# Designing a minibinder against Imm1

The target was the immunity protein Imm1 from Clostridium.

Target sequence: MDFSSLVLMEVDPKDKKFLRELGSYEVSQGAEYITKFYCDGSDIFINFQTDRDVEDWEYSAIFYVFSKEAFANNGYKIEDKDDEYNPSWIVSFPYTEDREEIQKNLDLIGEIIESSLKDAYKEILGKEEEYK

Starting binder sequence: MSEEEKKEIIEEIIEVLEESGLLEELGLNEDNDYEILSKEGDVVKVVVTGEEYSYLFTFEKDEDGEYNIVLMERQKN

In silico complex, binder last:
């Protein structure tokens, strides 16, 4: 089932409980990797992870080769989230009331997510022995 | 997953949606069609069919055992 919109939810930073809908944004490239999309009142957060379950050796390999450079070059903060079953990351940028700016950032982040993960998948091919 | 487990999870998430005010805000209630799409560990995806929109909610169970909404997607019917 294909959903066409991602909803930006404001959450309470203390307990992560839903407070209100801040806006709705068109789904674009890379959205299949996104696992969370929310605002804590100040910043927007996007969690993403691999689009499949990875093997133990792949977990370390993907984290090692994954490049954060494209996120940083576009002014986004990005951190590893290494407490999930699959390799995951958190991207953030400041919330503004400019809906077009948020949509533009979501589109660009989705594009970067997809290209960065596909590059990581390609880079680890044939390297199982190095990461076992 | 047993039908009994599904029913219990659905009851829990309806309570979360009600307490947050989302049911009222989105024009939903407990009689809408709720379908568990998946459950993987502490993460549950539920499709709720409303009159104008269908919603895909993703919930994550926290340390206290309570579900929190982490992603909401929608599609016009």
């Amino acid at each position: 089932m294909d959903f066409s919109s991602l909803v930006l939810m404001e959450v309470d930073p203390k307990d992560k409980k839903f407070l209100r809908e801040l806006g709705s944004y068109e789904v674009s490239q890379g959205a299949e990797y996104i696992t969370k999309f929310y605002c804590d009142g100040s910043d927007i957060f996007i969690n993403f992870q691999t689009d499949r379950d990875v093997e133990d050796w792949e977990y370390s390999a993907i984290f090692y080769v994954f490049s954060k450079e494209a996120f940083a070059n576009n002014g986004y903060k990005i951190e590893d989230k290494d407490d999930e079953y699959n390799p995951s990351w958190i991207v953030s940028f400041p919330y503004t009331e400019d809906r077009e700016e948020i949509q533009k950032n979501l589109d660009l982040i989705g594009e970067i997510i997809e290209s960065s993960l596909k590059d990581a998948y390609k880079e680890i091919l044939g390297k199982e022995e190095e990461y076992k | 997953m047993s039908e009994e487990e599904k029913k219990e999870i659905i009851e829990e998430i309806i309570e979360v949606l009600e307490e947050s005010g989302l049911l009222e805000e989105l024009g939903l209630n407990e009689d809408n069609d709720y379908e568990i799409l998946s459950k993987e560990g502490d993460v549950v995806k539920v499709v709720v069919t409303g009159e104008e929109y269908s919603y895909l909610f993703t919930f994550e169970k926290d340390e206290d055992g309570e579900y929190n909404i982490v992603l909401m997607e929608r599609q016009k019917n």

All structures and changes in binding described here came from prediction, not from measurement.

## The fourth strand and its neighbours

Round 1 replaced R with Y at position 74, in the binder's fourth strand. The arginine had touched target V7, formed a salt bridge with target E21 and made backbone hydrogen bonds to target S4 and S5. Predicted binding was essentially unchanged, so the starting design remained the baseline, the design to beat. The tyrosine gave up the salt bridge and the S4 bond, but lay against target S5 and V7 and hydrogen-bonded to target S24, which probably compensated.

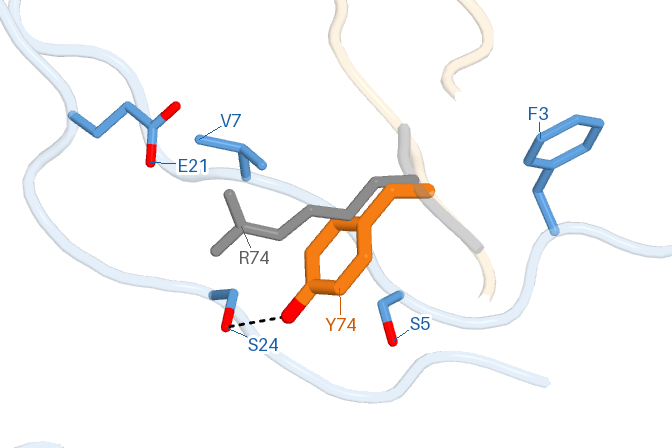
R to Y at position 74, with the old side chain gray, the new one orange, and target residues including S5, V7, E21 and S24 blue. The close-ups each come from a single predicted structure, whose polar contacts are dashed; only those that persist from model to model count as bonds in the text.

Round 2 combined M to K at position 72 with R to K at position 74. The methionine had rested on target V7 and M9, near the arginine's contacts with V7 and E21. The pair was predicted to impair binding and was dropped. Binder K72 took over the salt bridge to target E21, but neither lysine touched target M9, and binder V70 lost its backbone bond to target F37. Reduced nonpolar contact may have been responsible.

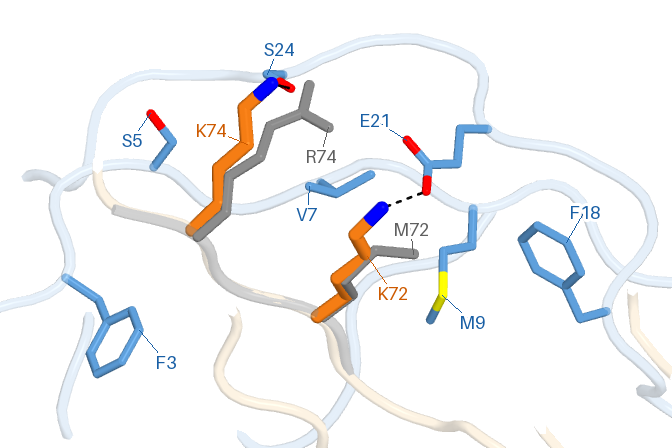
M to K at position 72 and R to K at position 74, with target V7, M9, E21 and S24.

Round 3 tried L to F at position 56 and V to L at position 70. Binder L56, in the third strand, had touched target F3, while V70 had met target K36 and bonded to the F37 backbone. These replacements were predicted to diminish binding greatly and were discarded. Binder F56 found no lasting partner, and L70 kept K36 but lost the backbone bond. The salt bridge from binder E60 to target K36 also disappeared, suggesting that added bulk had shifted the fit.

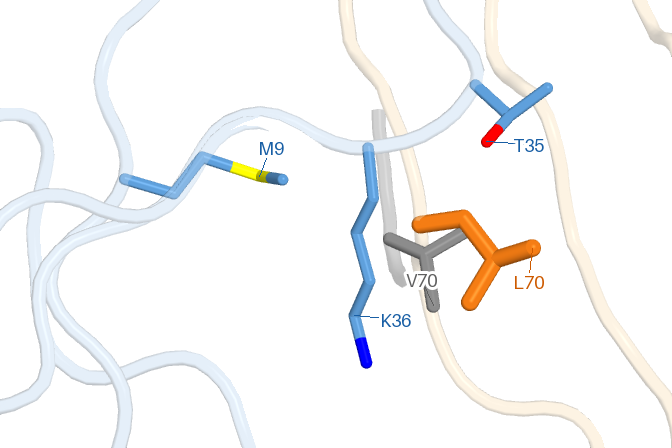
V to L at position 70, with target M9, T35 and K36.

Round 4 changed L to D at position 71, where the leucine had nestled among target L6, T35, K36 and F37. This was predicted to impair binding severely, and the leucine stayed. The binder could no longer be placed reliably on the target. A likely cause was the cost of taking a charged group out of water and into a site suited to a hydrophobic side chain.

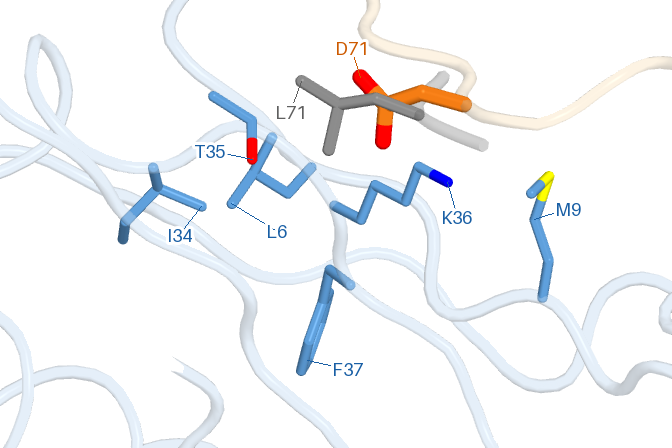
L to D at position 71, with target L6, T35, K36 and F37.

Round 5 brought together S to W at position 20, E to S at position 73 and R to L at position 74. On the target, the serine had touched F18, the glutamate F3 and L6, and the arginine's side chain V7 and E21. The set was predicted to diminish binding and was not kept. Binder W20 added contact with target K17, but S73 lost target L6, and L74 lost target V7 and E21. Looser contact along the strand may have outweighed the gain, though no single replacement could be blamed.

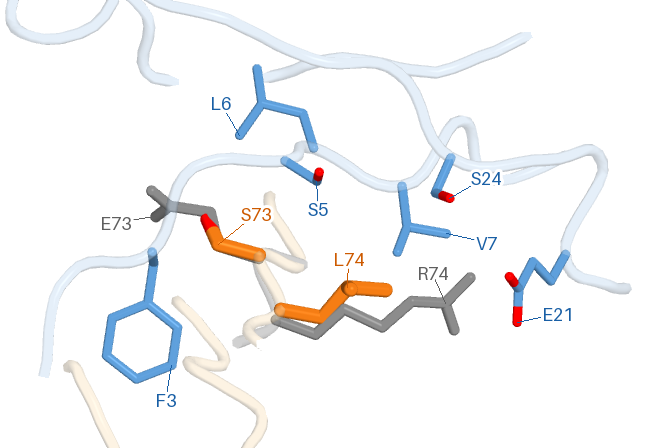
E to S at position 73 and R to L at position 74, with target F3, L6, V7 and E21.

## Across the binder's sheet

Round 6 changed D to N at position 62, a third-strand residue with no consistent target contact. The replacement was predicted to improve binding and entered the baseline. The asparagine also stayed clear of the target, but binder N68 gained a hydrogen bond to the backbone of target D15. The effect was presumably indirect, perhaps a small local adjustment or less repulsion between two acidic proteins.

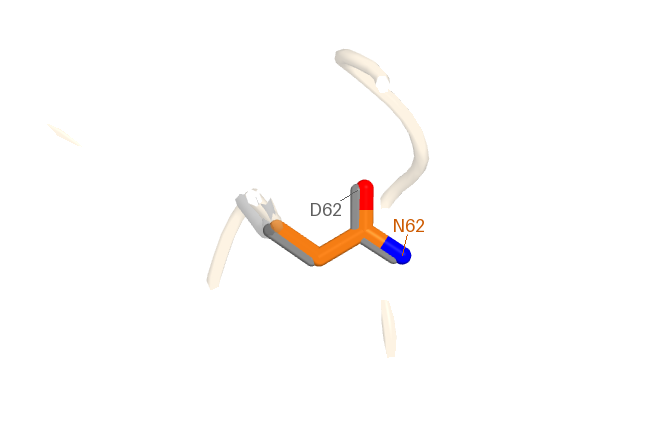
D to N at position 62, with no target residue near enough to be drawn.

Round 7 paired L to M at position 56 with I to V at position 69. The old residues had touched target F3 and M9, respectively. Binding was predicted to stay about level, and the baseline stood. Each new residue kept its predecessor's partner, suggesting that these sites tolerated modest hydrophobic substitutions.

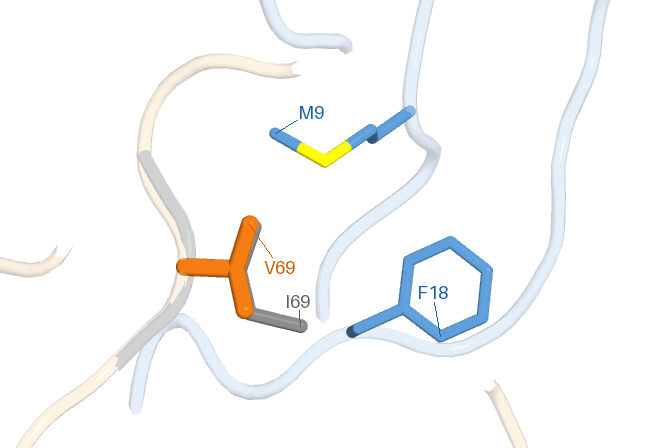
I to V at position 69, with target M9 and F18.

Round 8 tested L to T at position 71, removing the leucine that lay against target L6 and T35 through F37. It was predicted to diminish binding sharply and was rejected. The threonine reached only target K36, and binder V70 lost its backbone bond to target F37. Since both a neutral and a charged replacement fared badly, this site probably needed leucine's nonpolar bulk.

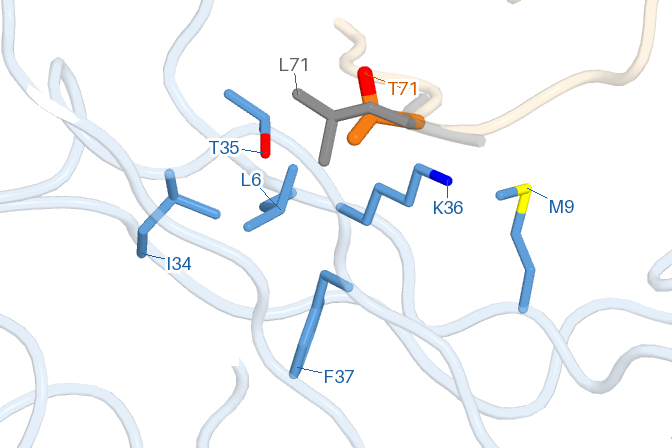
L to T at position 71, with target L6, T35, K36 and F37.

Round 9 introduced E to H at position 40, M to K at position 72 and E to I at position 73. Binder E40 had lacked a regular partner, M72 had touched target V7 and M9, and E73 target F3 and L6. Together they were predicted to impair binding greatly, and none was retained. The histidine reached target Y85, the isoleucine kept only L6, and the lysine again exchanged M9 for E21. That echo of round 2 cast suspicion on the lysine without isolating it.

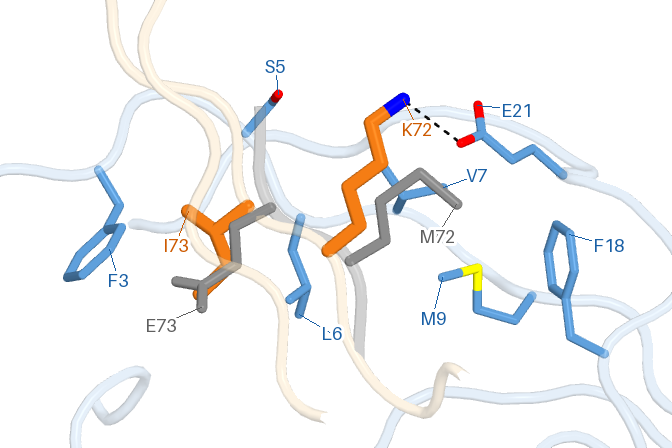
M to K at position 72 and E to I at position 73, with target L6, V7, M9 and E21.

Round 10 changed N to M at position 68, where the asparagine had hydrogen-bonded to the backbone of target D15. No clear change in binding was predicted, so the asparagine remained. The methionine lay along target K16 and K17 instead, apparently trading a polar bond for nonpolar contact of similar value.

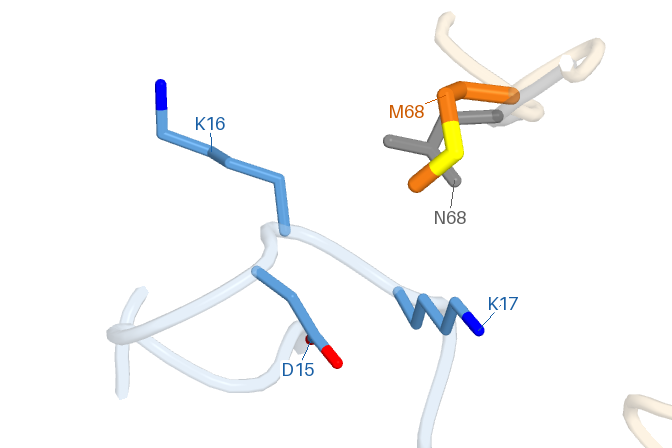
N to M at position 68, with target D15, K16 and K17.

Round 11 combined L to V at position 56, E to Y at position 60 and R to S at position 74. The old side chains had engaged target F3, target K36, and target V7, E21 and S24, respectively. The combination was predicted to diminish binding substantially and was set aside. All those contacts vanished, leaving only the serine's backbone bond to target S5, and binder Q75 lost its bonds to target S4. The accumulated losses probably mattered, but their shares could not be separated.

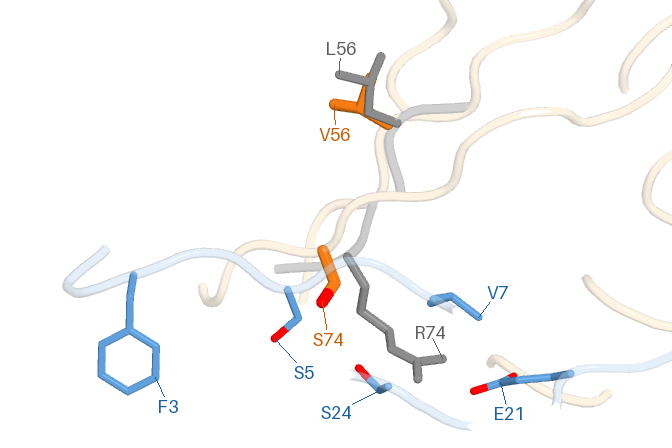
L to V at position 56 and R to S at position 74, with target F3, V7, E21 and S24.

## Around target E21 and F3

Round 12 altered the binder's second helix, with E to R at position 25 and L to Y at position 26. The glutamate had sat near target E21, another negative charge, which the leucine had only grazed. This pair was predicted to boost binding and was carried forward. Binder R25 formed a salt bridge with E21 and Y26 hydrogen-bonded to it, while binder M72 gained contact with target F18. Replacing repulsion with complementary partners plausibly helped, though neither replacement was tested alone.

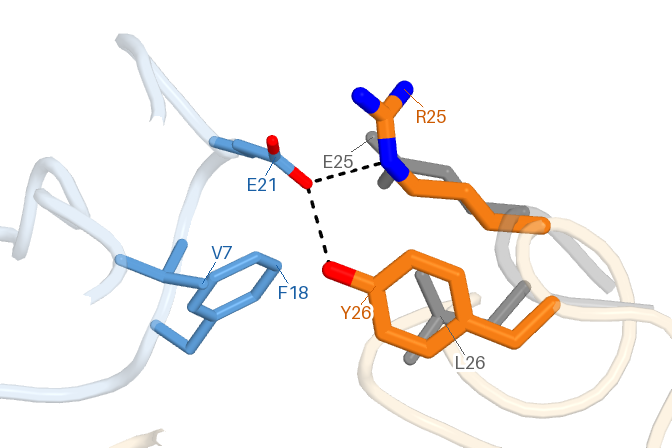
E to R at position 25 and L to Y at position 26, with target V7, F18 and E21.

Round 13 tried L to N at position 56, E to D at position 66 and E to I at position 73. Binder L56 had touched target F3, E66 had formed a salt bridge with target K17, and E73 had met target F3 and L6. The set was predicted to improve binding and became part of the baseline. Neither N56 nor D66 held a target contact, and I73 touched only L6. Isoleucine may have suited that hydrophobic neighbour, but the contacts, which mostly dwindled, did not explain the gain.

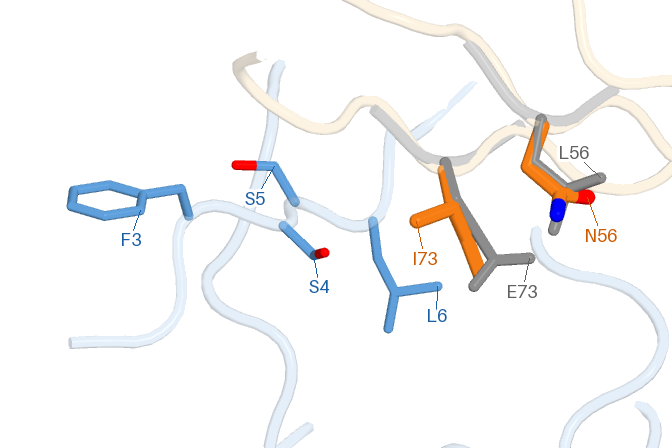
L to N at position 56 and E to I at position 73, with target F3, S4, S5 and L6.

## Along the paired strands

Round 14 grouped E to H at position 40, M to K at position 72 and R to A at position 74. The glutamate had no lasting partner, the methionine had covered target V7 and M9, and the arginine had reached target V7, E21 and S24. The group was predicted to impair binding heavily, leaving the baseline in place. Binder H40 met target Y85, K72 swapped target M9 for E21, and A74 kept only a backbone bond to target S5. Poorer coverage around target V7 and M9 was a possible cause.

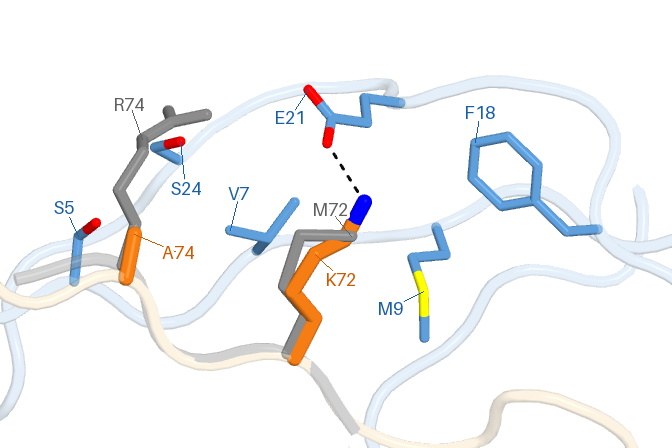
M to K at position 72 and R to A at position 74, with target V7, M9, E21 and S24.

Round 15 repeated N to M at position 68 on the newer baseline, where the asparagine still bonded to target D15. Predicted binding hardly moved, and the replacement was not adopted. The methionine again leaned on target K16 and K17, consistent with an even exchange.

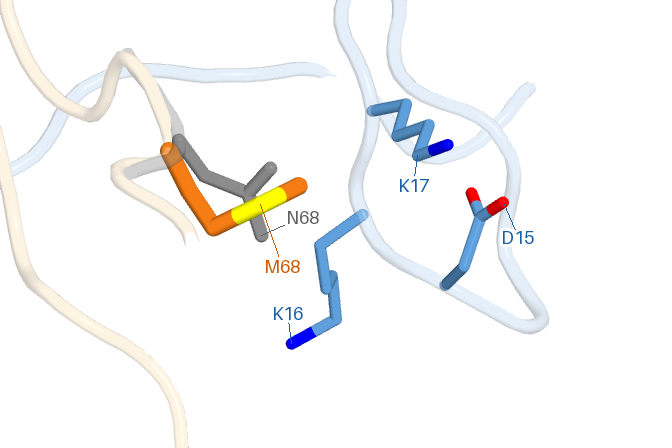
N to M at position 68, beside target D15, K16 and K17.

Round 16 tested M to K at position 72 alone, replacing the residue over target V7 and M9. It was predicted to diminish binding greatly, so the methionine stayed. The lysine touched both residues and formed a salt bridge with target E21, but binder R74 lost its own bridge to E21 and its contact with V7. The lysine probably brought charge onto a nonpolar patch and, here, competed for an occupied partner. A new salt bridge was thus no guarantee of a predicted gain.

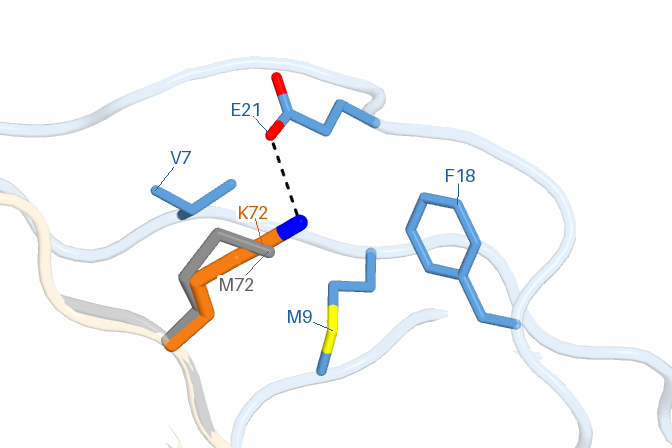
M to K at position 72, with target V7, M9, F18 and E21.

Round 17 joined N to M at position 68, M to K at position 72 and R to A at position 74. On the target, the asparagine had engaged D15, the methionine V7 and M9, and the arginine V7, E21 and S24. This design was predicted to impair binding severely and was discarded. Binder M68 met target K16 and K17, K72 bridged to target E21, and A74 lost the arginine's side-chain contacts. Given round 16, the lysine alone could have accounted for the result.

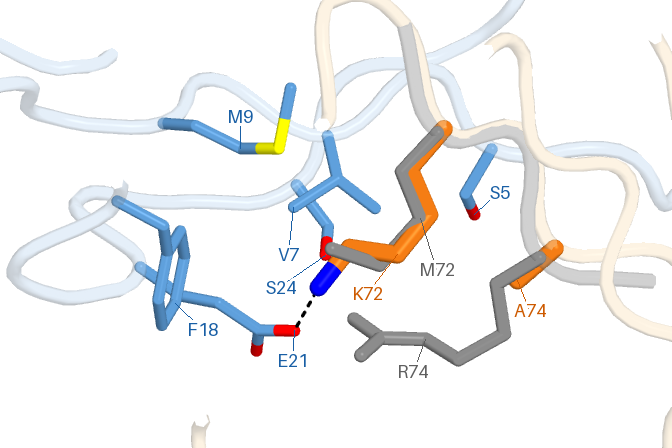
M to K at position 72 and R to A at position 74, beside target S5, V7, M9 and E21.

Round 18 changed V to G at position 70. The valine had touched target K36 and shared a backbone hydrogen bond with target F37. Its removal was predicted to diminish binding, and the baseline held. The glycine preserved the bond but lost K36, and its flexibility may also have loosened the strand.

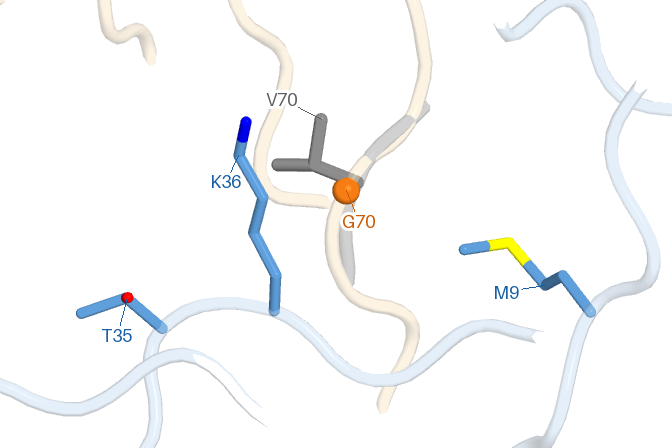
V to G at position 70, with target M9, T35 and K36.

## The whole interface

The best design came from round 13. It carried E to R at position 25, L to Y at position 26, L to N at position 56, D to N at position 62, E to D at position 66 and E to I at position 73. Together these were predicted to improve binding greatly over the start, with a confidently modelled interface.

Final binder sequence: MSEEEKKEIIEEIIEVLEESGLLERYGLNEDNDYEILSKEGDVVKVVVTGEEYSYNFTFEKNEDGDYNIVLMIRQKN

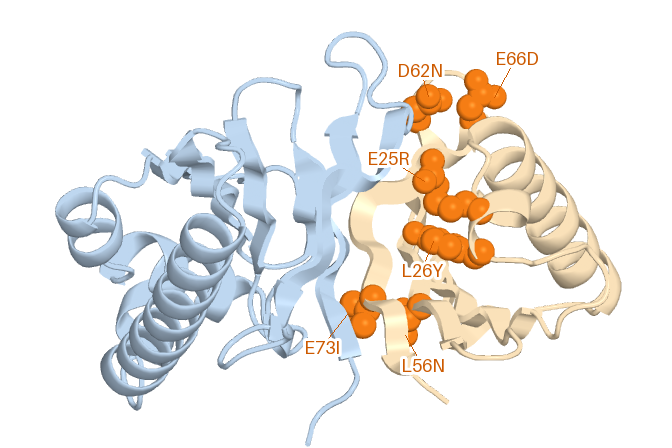
The final complex, with the target pale blue, the binder pale orange and side chains that differ from the start as orange spheres.

The predictions favored an interface carried by the binder's fourth strand, with backbone bonds from positions 70, 72, 74 and 76 to target F37, V7, S5 and F3, respectively. The clearest preferences were hydrophobic: leucine at 71 against target I34 through F37, methionine at 72 over target V7 and M9, and valine at 70 against target K36. Position 74 accepted arginine or tyrosine, both long enough to reach target V7 and S24. Nonpolar residues at 69 and 73 met target M9 and L6, while position 68 tolerated asparagine or methionine.

Beyond that strand, the predictions favored neutral asparagine at 62 and the pairing of arginine at 25 with tyrosine at 26 near target E21, although only the tyrosine kept that contact in the final model. Contact between position 56 and target F3 appeared dispensable. The replacements to avoid were short polar or charged residues at 71, lysine at 72 and glycine at 70.